# A helical minibinder against a bacterial DUF4442 protein

This site on a bacterial DUF4442 domain-containing protein posed a problem of mixed chemistry. A binder had to cover the hydrophobic side chains of a few β-strands while accommodating the positive charges and polar groups beside them. All structures and binding changes described here were predicted by computation, and none was observed in an experiment.

Target sequence: MNMNILEIPFVKLLNITQDENKLSLNEKKTLLNHLETTHAGAIYTLGETQSGLYLQNLFPSLQDKVIPILRDSKIKYKKPALGNLSASATCTEETRKKFQKIFEKKKRASIEITVNILNKDEEIIAIASFTWFIQSI

Starting binder, 83 residues: GEEAVEAFVRSTVGDKEVVRNMTDGDKEAFKIELAKRSGIPFALVSKMLDIFASQFDDPDVDDEDAELVLQAFIIQIKMAIRQ

Backbone model:
């Protein structure tokens, strides 16, 4: 199923917006923790959602032909999350090639997507990785 | 509903060694029962099970992979029921 990531109810609840292939989390009082910085869970969701969008764009020929399952994640919170946040996802060429080789052979493979979370000053306030398990339908 | 179908699937094919040891007759019986319980057309059930079972031909599949393969199978079943 080709799902519009922004139509996911939880993503809509957080008011995550999209500009081209980049997702942003707009500051919202209901998402602030007791210290008036953005809740760690909202930051995580921004990263996870960005990794999913990036994965869809990285392998467009696989849309509607696979079941993606998030199998693992790590996140390190480096600075207070003040103001609007944006996400930037990457994947090494080595990781991409390894996924393609294994997936072609086994019809299942995992791929790790790295996401930087940035504030308005382009400072990295969190770094995350998301490992997606992809199995052919 | 869907929870009952998931429980049936997990109780019958939730163990990778059970899946690896399924005969063609065992697979056919499971396909018939799954189609009956889920309402999914037999042809689609048959395709989904064959893909699922083929993943266990790989001797390197570990318990973590086996659980993910099972989760993907259950997701496919639920998607098919909802159609």
């Amino acid at each position: 199923m080709n799902m519009n990531i922004l139509e996911i109810p939880f993503v809509k609840l957080l008011n995550i917006t999209q500009d081209e292939n980049k997702l942003s989390l707009n500051e919202k009082k209901t998402l602030l923790n007791h210290l008036e910085t953005t809740h760690a869970g909202a930051i995580y969701t921004l990263g996870e959602t960005q990794s999913g969008l990036y994965l869809q764009n990285l392998f467009p020929s696989l849309q509607d032909k696979v079941i993606p399952i998030l199998r693992d994640s790590k996140i390190k919170y480096k600075k207070p999350a003040l103001g609007n946040l944006s996400a930037s996802a990457t994947c090494t060429e080595e990781t991409r090639k390894k996924f393609q080789k294994i997936f072609e052979k086994k019809k299942r493979a995992s791929i790790e997507i790295t996401v930087n979370i940035l504030n308005k000053d382009e400072e990295i306030i969190a770094i995350a990785s998301f490992t997606w398990f992809i199995q052919s339908i | 509903g869907e929870e009952a179908v998931e429980a049936f699937v997990r109780s019958t094919v939730g163990d990778k060694e059970v899946v690896r040891n399924m005969t063609d007759g065992d697979k056919e019986a499971f396909k018939i029962e799954l189609a009956k319980r889920s309402g999914i057309p037999f042809a689609l059930v048959s395709k989904m099970l064959d893909i699922f079972a083929s993943q266990f031909d790989d001797p390197d599949v570990d318990d973590e992979d086996a659980e993910l393969v099972l989760q993907a199978f259950i997701i496919q079943i639920k998607m098919a029921i909802r159609q």

The target presented Ile67, Ile69 and Phe133 alongside basic Arg71, Lys106 and Arg108 and a stretch from Gln135 to Ile137. The binder met them with helix 4, helix 5 and the connecting loop. Every mutation was made in the binder, and each mutant was compared with the reference, the best design up to that point.

## Helix 5 against the strands

The double mutant Glu64Asp/Leu68Ile was predicted to be strongly deleterious. In the starting design, Glu64 formed a salt bridge with target Arg71, and Leu68 lay against target Arg71 and Phe133. The mutant could not be placed reliably on the target. Aspartate shortens the reach of the charge and isoleucine moves the branch toward the backbone, but their effects could not be separated here.

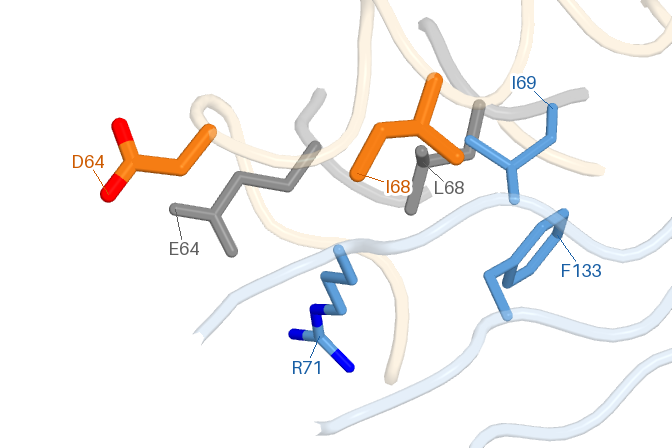
Glu64Asp and Leu68Ile near target Ile69, Arg71 and Phe133, with old side chains gray, new ones orange and target residues blue. Only one of the repeated predictions is pictured each time, with dashes for its possible hydrogen bonds; only those that persist from model to model count as bonds in the text.

Ala72Tyr was computed to be highly unfavorable. The alanine methyl had nestled against target Ile67 and Gln135, whereas tyrosine gave no dependable binding geometry. The helix probably ran too close to the strands to admit a ring.

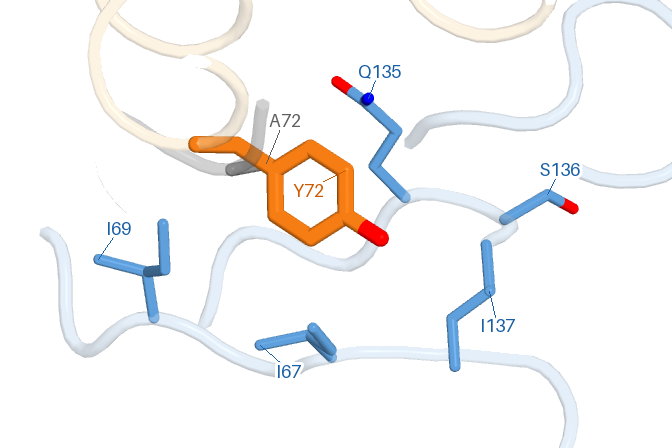
Ala72Tyr near target Ile67, Ile69 and Gln135.

With Leu68Thr, computed binding went down sharply, and the binder's position became uncertain. Threonine, shorter and more polar, was presumably a poor substitute for leucine against target Phe133 and the aliphatic stem of Arg71.

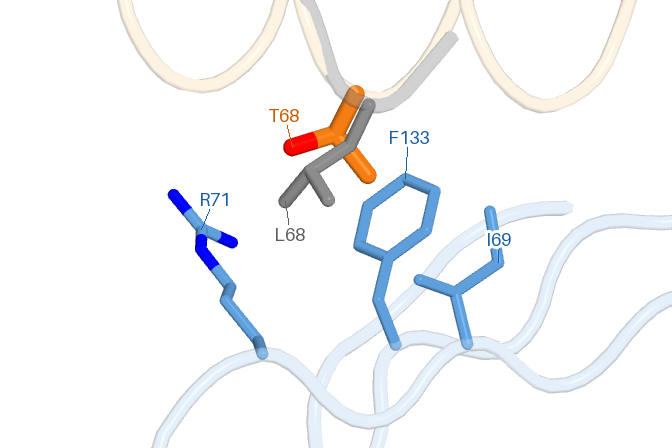
Leu68Thr near target Arg71 and Phe133.

## The interface from target Arg108 to Ile67

Gln55Asp and Val69Ala together were predicted to impair binding. Gln55 had hydrogen-bonded to target Arg108 and the backbone of Lys106. Asp55 made a salt bridge with Arg108 and still touched Lys106, but without the backbone bond. Position 69 exchanged target Gln135 for Arg108, the backbones of binder Ile51 and Phe52 bonded to Arg108, and binder Gln76 reached target Ile137. Binder Asp58 meanwhile lost its bridge to Arg108, so the added acid may merely have displaced an existing one. Neither mutation was tested alone.

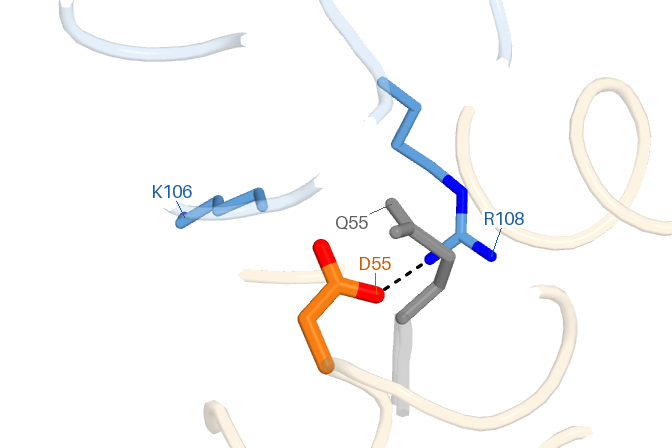
Gln55Asp near target Lys106 and Arg108, with the old binder overlaid on the new pose.

Met79Arg was predicted to improve binding and became the reference. Methionine in helix 5 had rested on target Met1, while arginine only grazed target Ile67. Elsewhere, binder Val61 came against target Arg108, and Gln76 against target Ile137. The arginine's own contacts did not explain the gain, which may have reflected a subtle reseating of the binder.

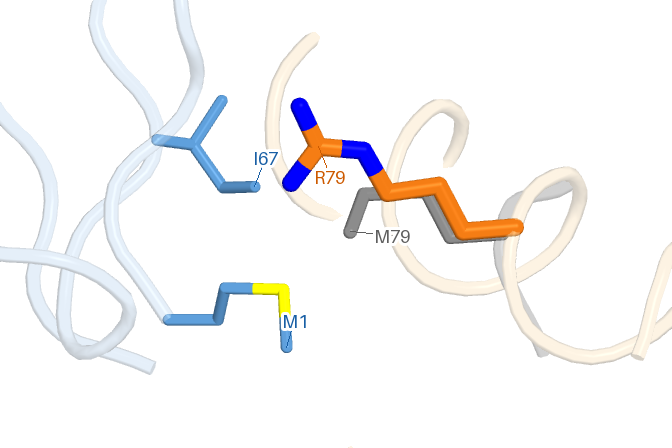
Met79Arg near target Met1 and Ile67.

## The loop and the first half of helix 5

Computed binding went down with Glu64Tyr. The tyrosine leaned on target Arg71 and hydrogen-bonded to its backbone, but the salt bridge was gone, as was binder Val61's contact with target Arg108. Charge pairing appeared to be worth more here than a larger neutral surface.

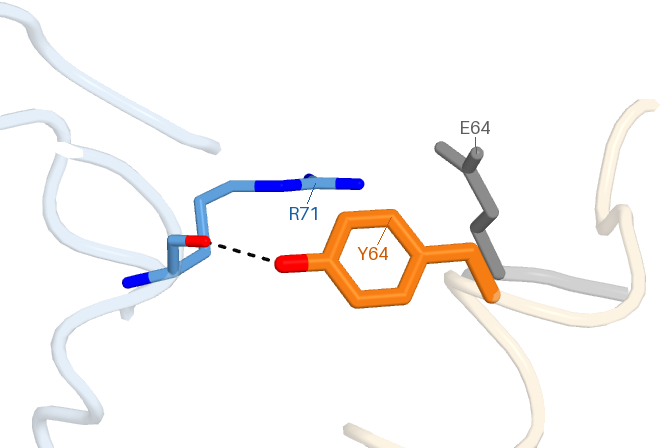
Glu64Tyr beside target Arg71.

The charge reversal Asp58Lys was predicted to be severely deleterious. This loop aspartate had formed salt bridges with target Lys106 and Arg108, and lysine instead put a positive charge near Arg108. Binder Asp60 picked up a bridge to that arginine, while Val61 lost touch with it. The substitute bridge apparently could not offset the lost pairing and added repulsion.

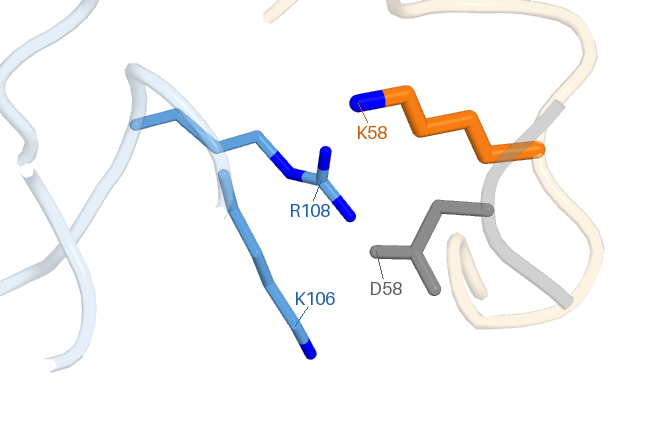
Asp58Lys near target Lys106 and Arg108.

Asp58Ile was also computed to be very unfavorable. Isoleucine kept no consistent contact with the target, and the binder shifted. Its Phe56 met target Ser136 and Ile137, and its Asp57 backbone bonded to target Arg108, but Gln55's hydrogen bonds and Val61's contact disappeared. Since an uncharged residue was also costly, the acid itself probably anchored the loop.

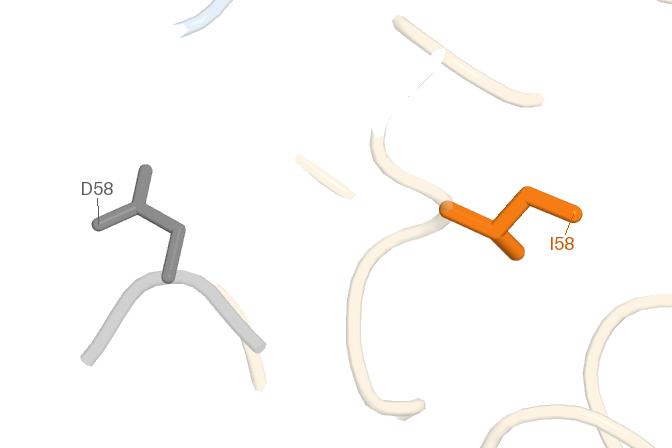
Asp58Ile with the old binder overlaid on the new pose and no target residue near enough to draw.

Gln71Gly was predicted to impair binding greatly. Position 71 of the binder only brushed target Ile69 before and after, so contacts did not account for the loss. A flexible glycine may have destabilized helix 5.

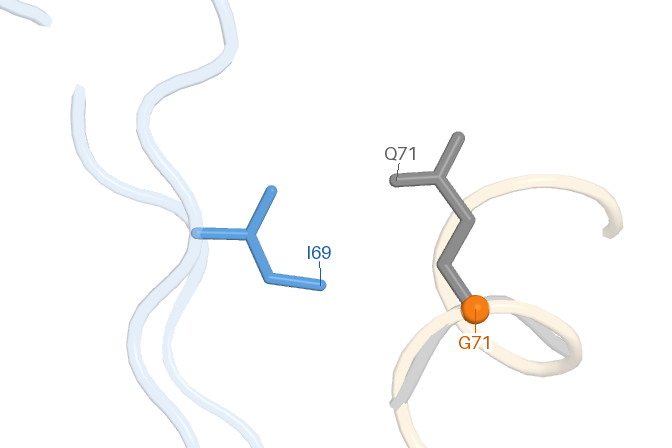
Binder Gln71Gly near target Ile69.

## The middle of helix 5

For Leu68Ala, computed binding fell steeply, and no trustworthy complex emerged. A methyl group would leave much of the space against target Arg71 and Phe133 empty, suggesting that leucine's bulk mattered as well as its hydrophobicity.

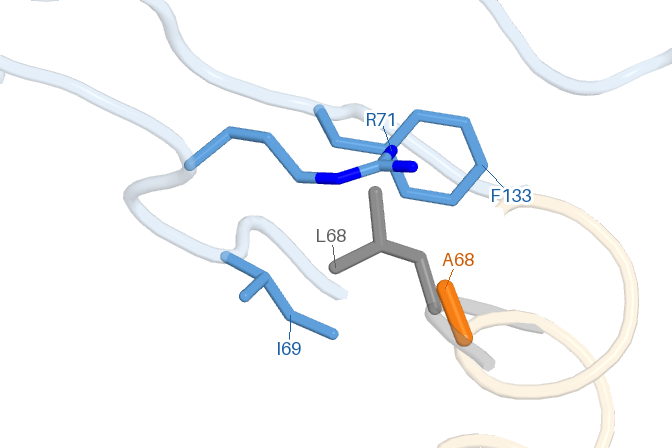
Leu68Ala near target Arg71 and Phe133.

Ala72Phe was predicted to be strongly deleterious. Alanine's fit against target Ile67 and Gln135 again gave way to an unresolved binding mode. Phenylalanine lacks tyrosine's hydroxyl, which pointed to ring size as the shared problem.

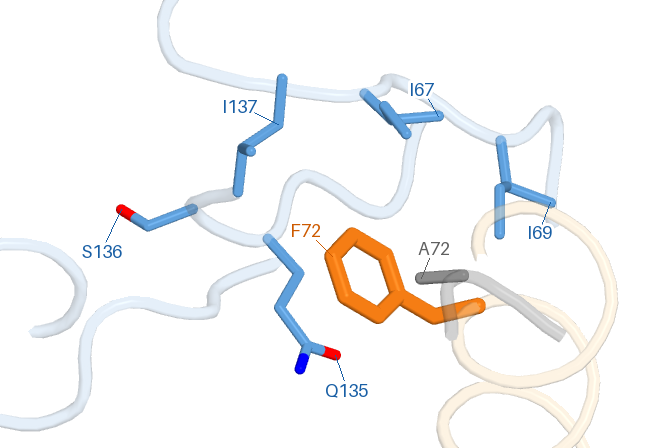
Ala72Phe near target Ile67, Ile69 and Gln135.

## Helix 4

Gln55Asn was predicted to be neutral and was not retained. The shorter amide kept the hydrogen bond to target Arg108 but gave up the Lys106 backbone bond and a contact with target Gln135. Binder Val61 also lost Arg108. These interactions seemed dispensable in this setting.

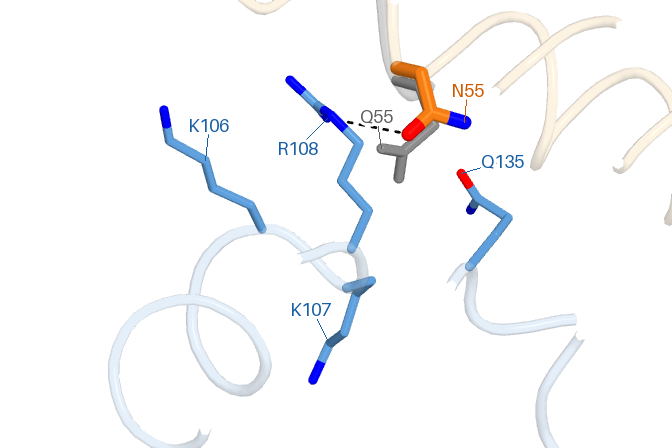
Gln55Asn near target Lys106, Arg108 and Gln135.

The combination of Gly1Asn and Ile51His was computed to be favorable, and both mutations entered the reference. Neither residue at the binder's N-terminus engaged the target steadily. Ile51 had simply touched target Ile137, whereas His51 lay against Ser136 and Ile137 and hydrogen-bonded to both the side chain and backbone of Ser136. Binder Gln55 also gained a hydrogen bond to target Gln135. An imidazole offers both a flat surface and polar nitrogens, making histidine the likelier contributor, although no mutant isolated it.

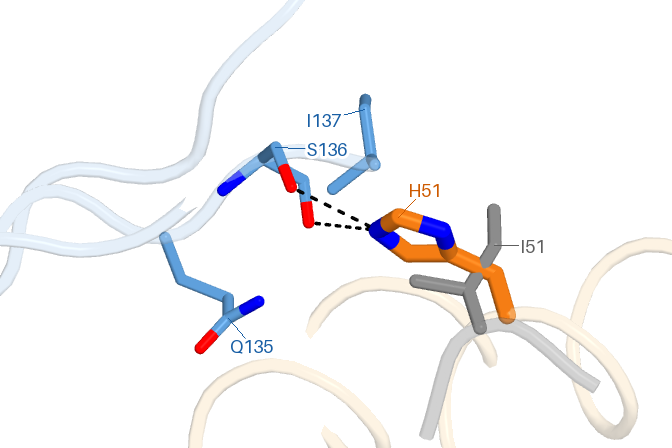
Ile51His near target Gln135, Ser136 and Ile137.

## Helix 5 opposite target Ile67 and Phe133

Ala72Glu was predicted to impair binding severely, leaving the binder without a credible placement. Glutamate would have forced a longer, charged group into alanine's spot by target Ile67 and Gln135. Crowding could explain all the replacements tested here, with charge burial a possible further cost.

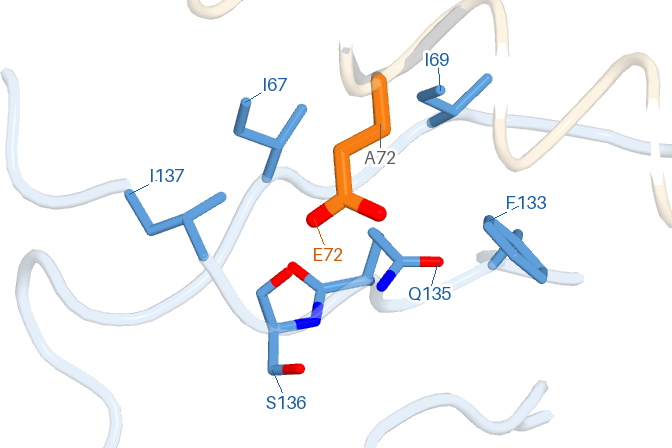
Ala72Glu near target Ile67 and Gln135, with the mutant overlaid on the earlier pose.

Leu68Ile, this time alone, was computed to be highly unfavorable. Isoleucine still met target Arg71 and Phe133, and binder Gln71 now lay against target Ile69. However, binder Gln55 lost its bond to the target Lys106 backbone, and both Gln55 and Val69 lost close packing with target Gln135. Branching at the β-carbon may have changed how the helix sat, even at the same side-chain size.

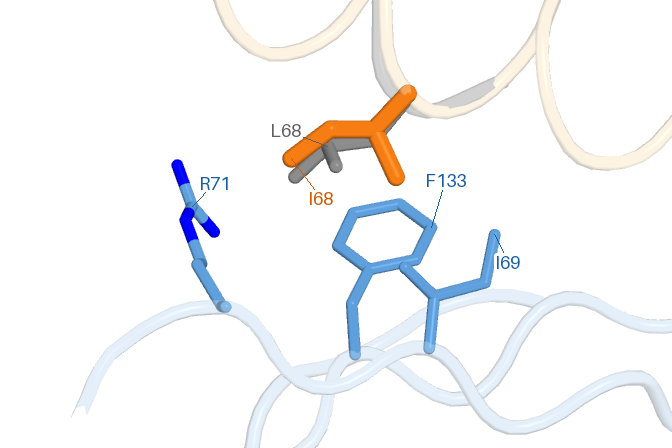
Leu68Ile near target Ile69, Arg71 and Phe133.

Computed binding dropped far below the reference with Leu68Gln, and the arrangement of the complex was uncertain. Glutamine had the length to reach target Arg71 and Phe133, but its amide probably suited that nonpolar contact poorly.

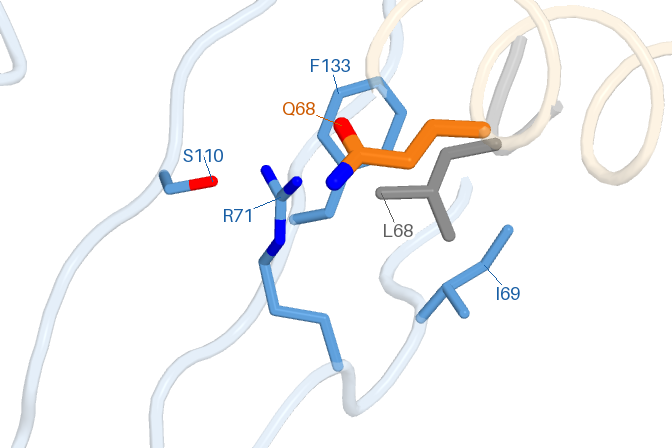
Leu68Gln near target Arg71 and Phe133, with the mutant overlaid on the earlier pose.

Leu68Asn was likewise predicted to be very deleterious. Asparagine kept both of leucine's partners and added a hydrogen bond to target Arg71, while binder Gln71 settled against target Ile69. Binder Gln55 lost the target Lys106 backbone bond and its packing with Gln135, and Asp58 lay less snugly against Lys106. A similar branching pattern and an extra hydrogen bond apparently could not replace hydrophobic burial.

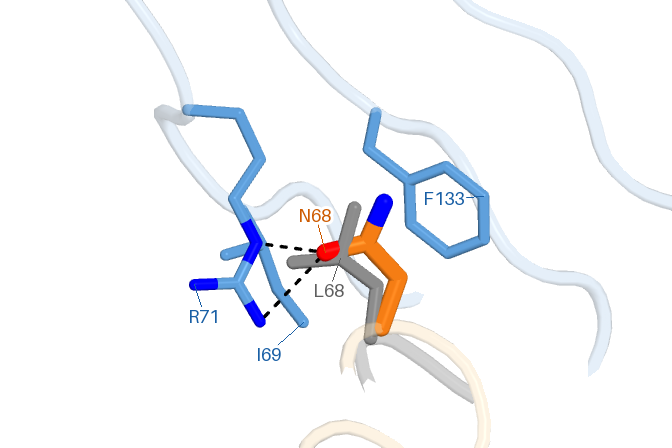
Leu68Asn near target Ile69, Arg71 and Phe133.

## Contacts at target Arg108 and Ile137

With Val61Leu, computed binding went up, and the mutant became the reference. By this stage the loop valine made only glancing contact with target Arg108, whereas leucine lay firmly against it. The extra carbon probably helped it reach the arginine's nonpolar stem while leaving the charged tip to polar partners.

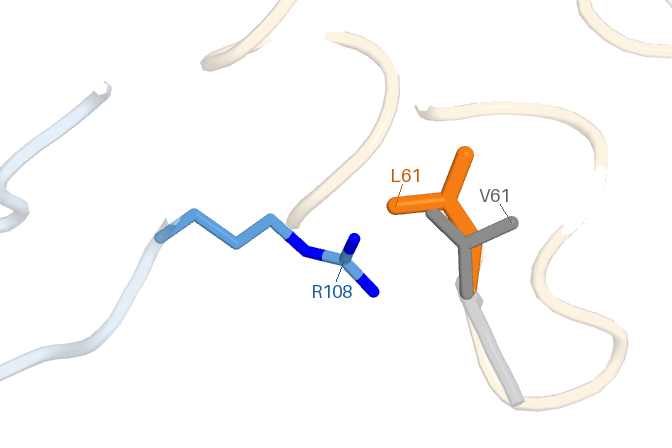
Val61Leu beside target Arg108.

Gln76Met was predicted to leave binding essentially unchanged and was not kept. Methionine in helix 5 preserved the contact with target Ile137 and added target Ile67. Binder His51 lost its bond to the target Ser136 side chain, and Gln55 its bond to target Gln135, so the hydrophobic gain and polar losses may have cancelled.

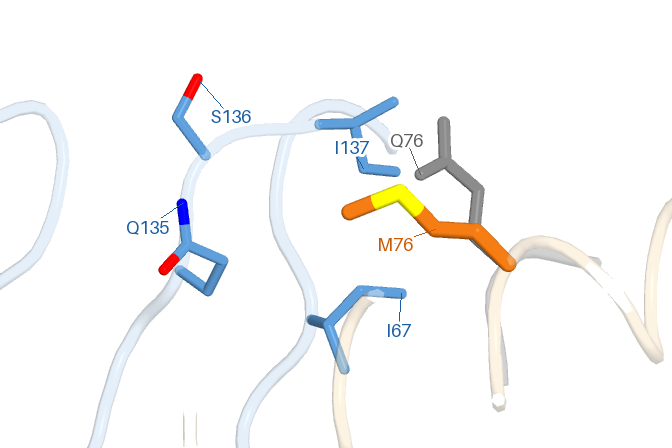
Gln76Met near target Ile67, Gln135, Ser136 and Ile137.

## The complete interface

The best design carried Gly1Asn, Ile51His, Val61Leu and Met79Arg. It was predicted to bind far better than the starting design, with a confidently modelled interface.

Final binder: NEEAVEAFVRSTVGDKEVVRNMTDGDKEAFKIELAKRSGIPFALVSKMLDHFASQFDDPDLDDEDAELVLQAFIIQIKRAIRQ

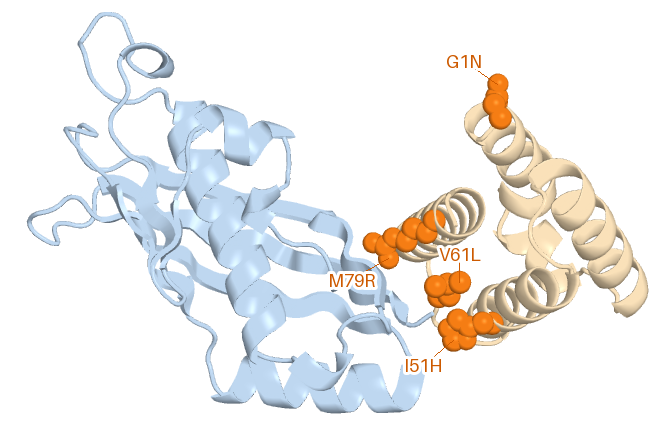
The final complex, with the target pale blue, the binder pale orange and side chains changed from the start as orange spheres.

The predictions favored a closely fitted helix 5, with leucine at 68 against target Arg71 and Phe133 and little alanine at 72 against target Ile67 and Gln135. Binder Val69, Ile75 and Gln76 extended this surface. Smaller, polar or β-branched residues at 68, larger ones at 72 and glycine at binder position 71 were all strongly disfavored.

Around that core, the predictions favored acids facing the target's basic residues: Asp58 for Lys106 and Arg108, and Glu64 for Arg71. Binder Asp60 and Asp65 added bridges to Lys106 and Arg71, respectively, and removing the charge at 58 or 64 was computed to be costly. The preferred rim had leucine at 61 against target Arg108, an amide at 55, arginine at 79 and, on the evidence of a double mutant, histidine at 51 to hydrogen-bond with target Ser136.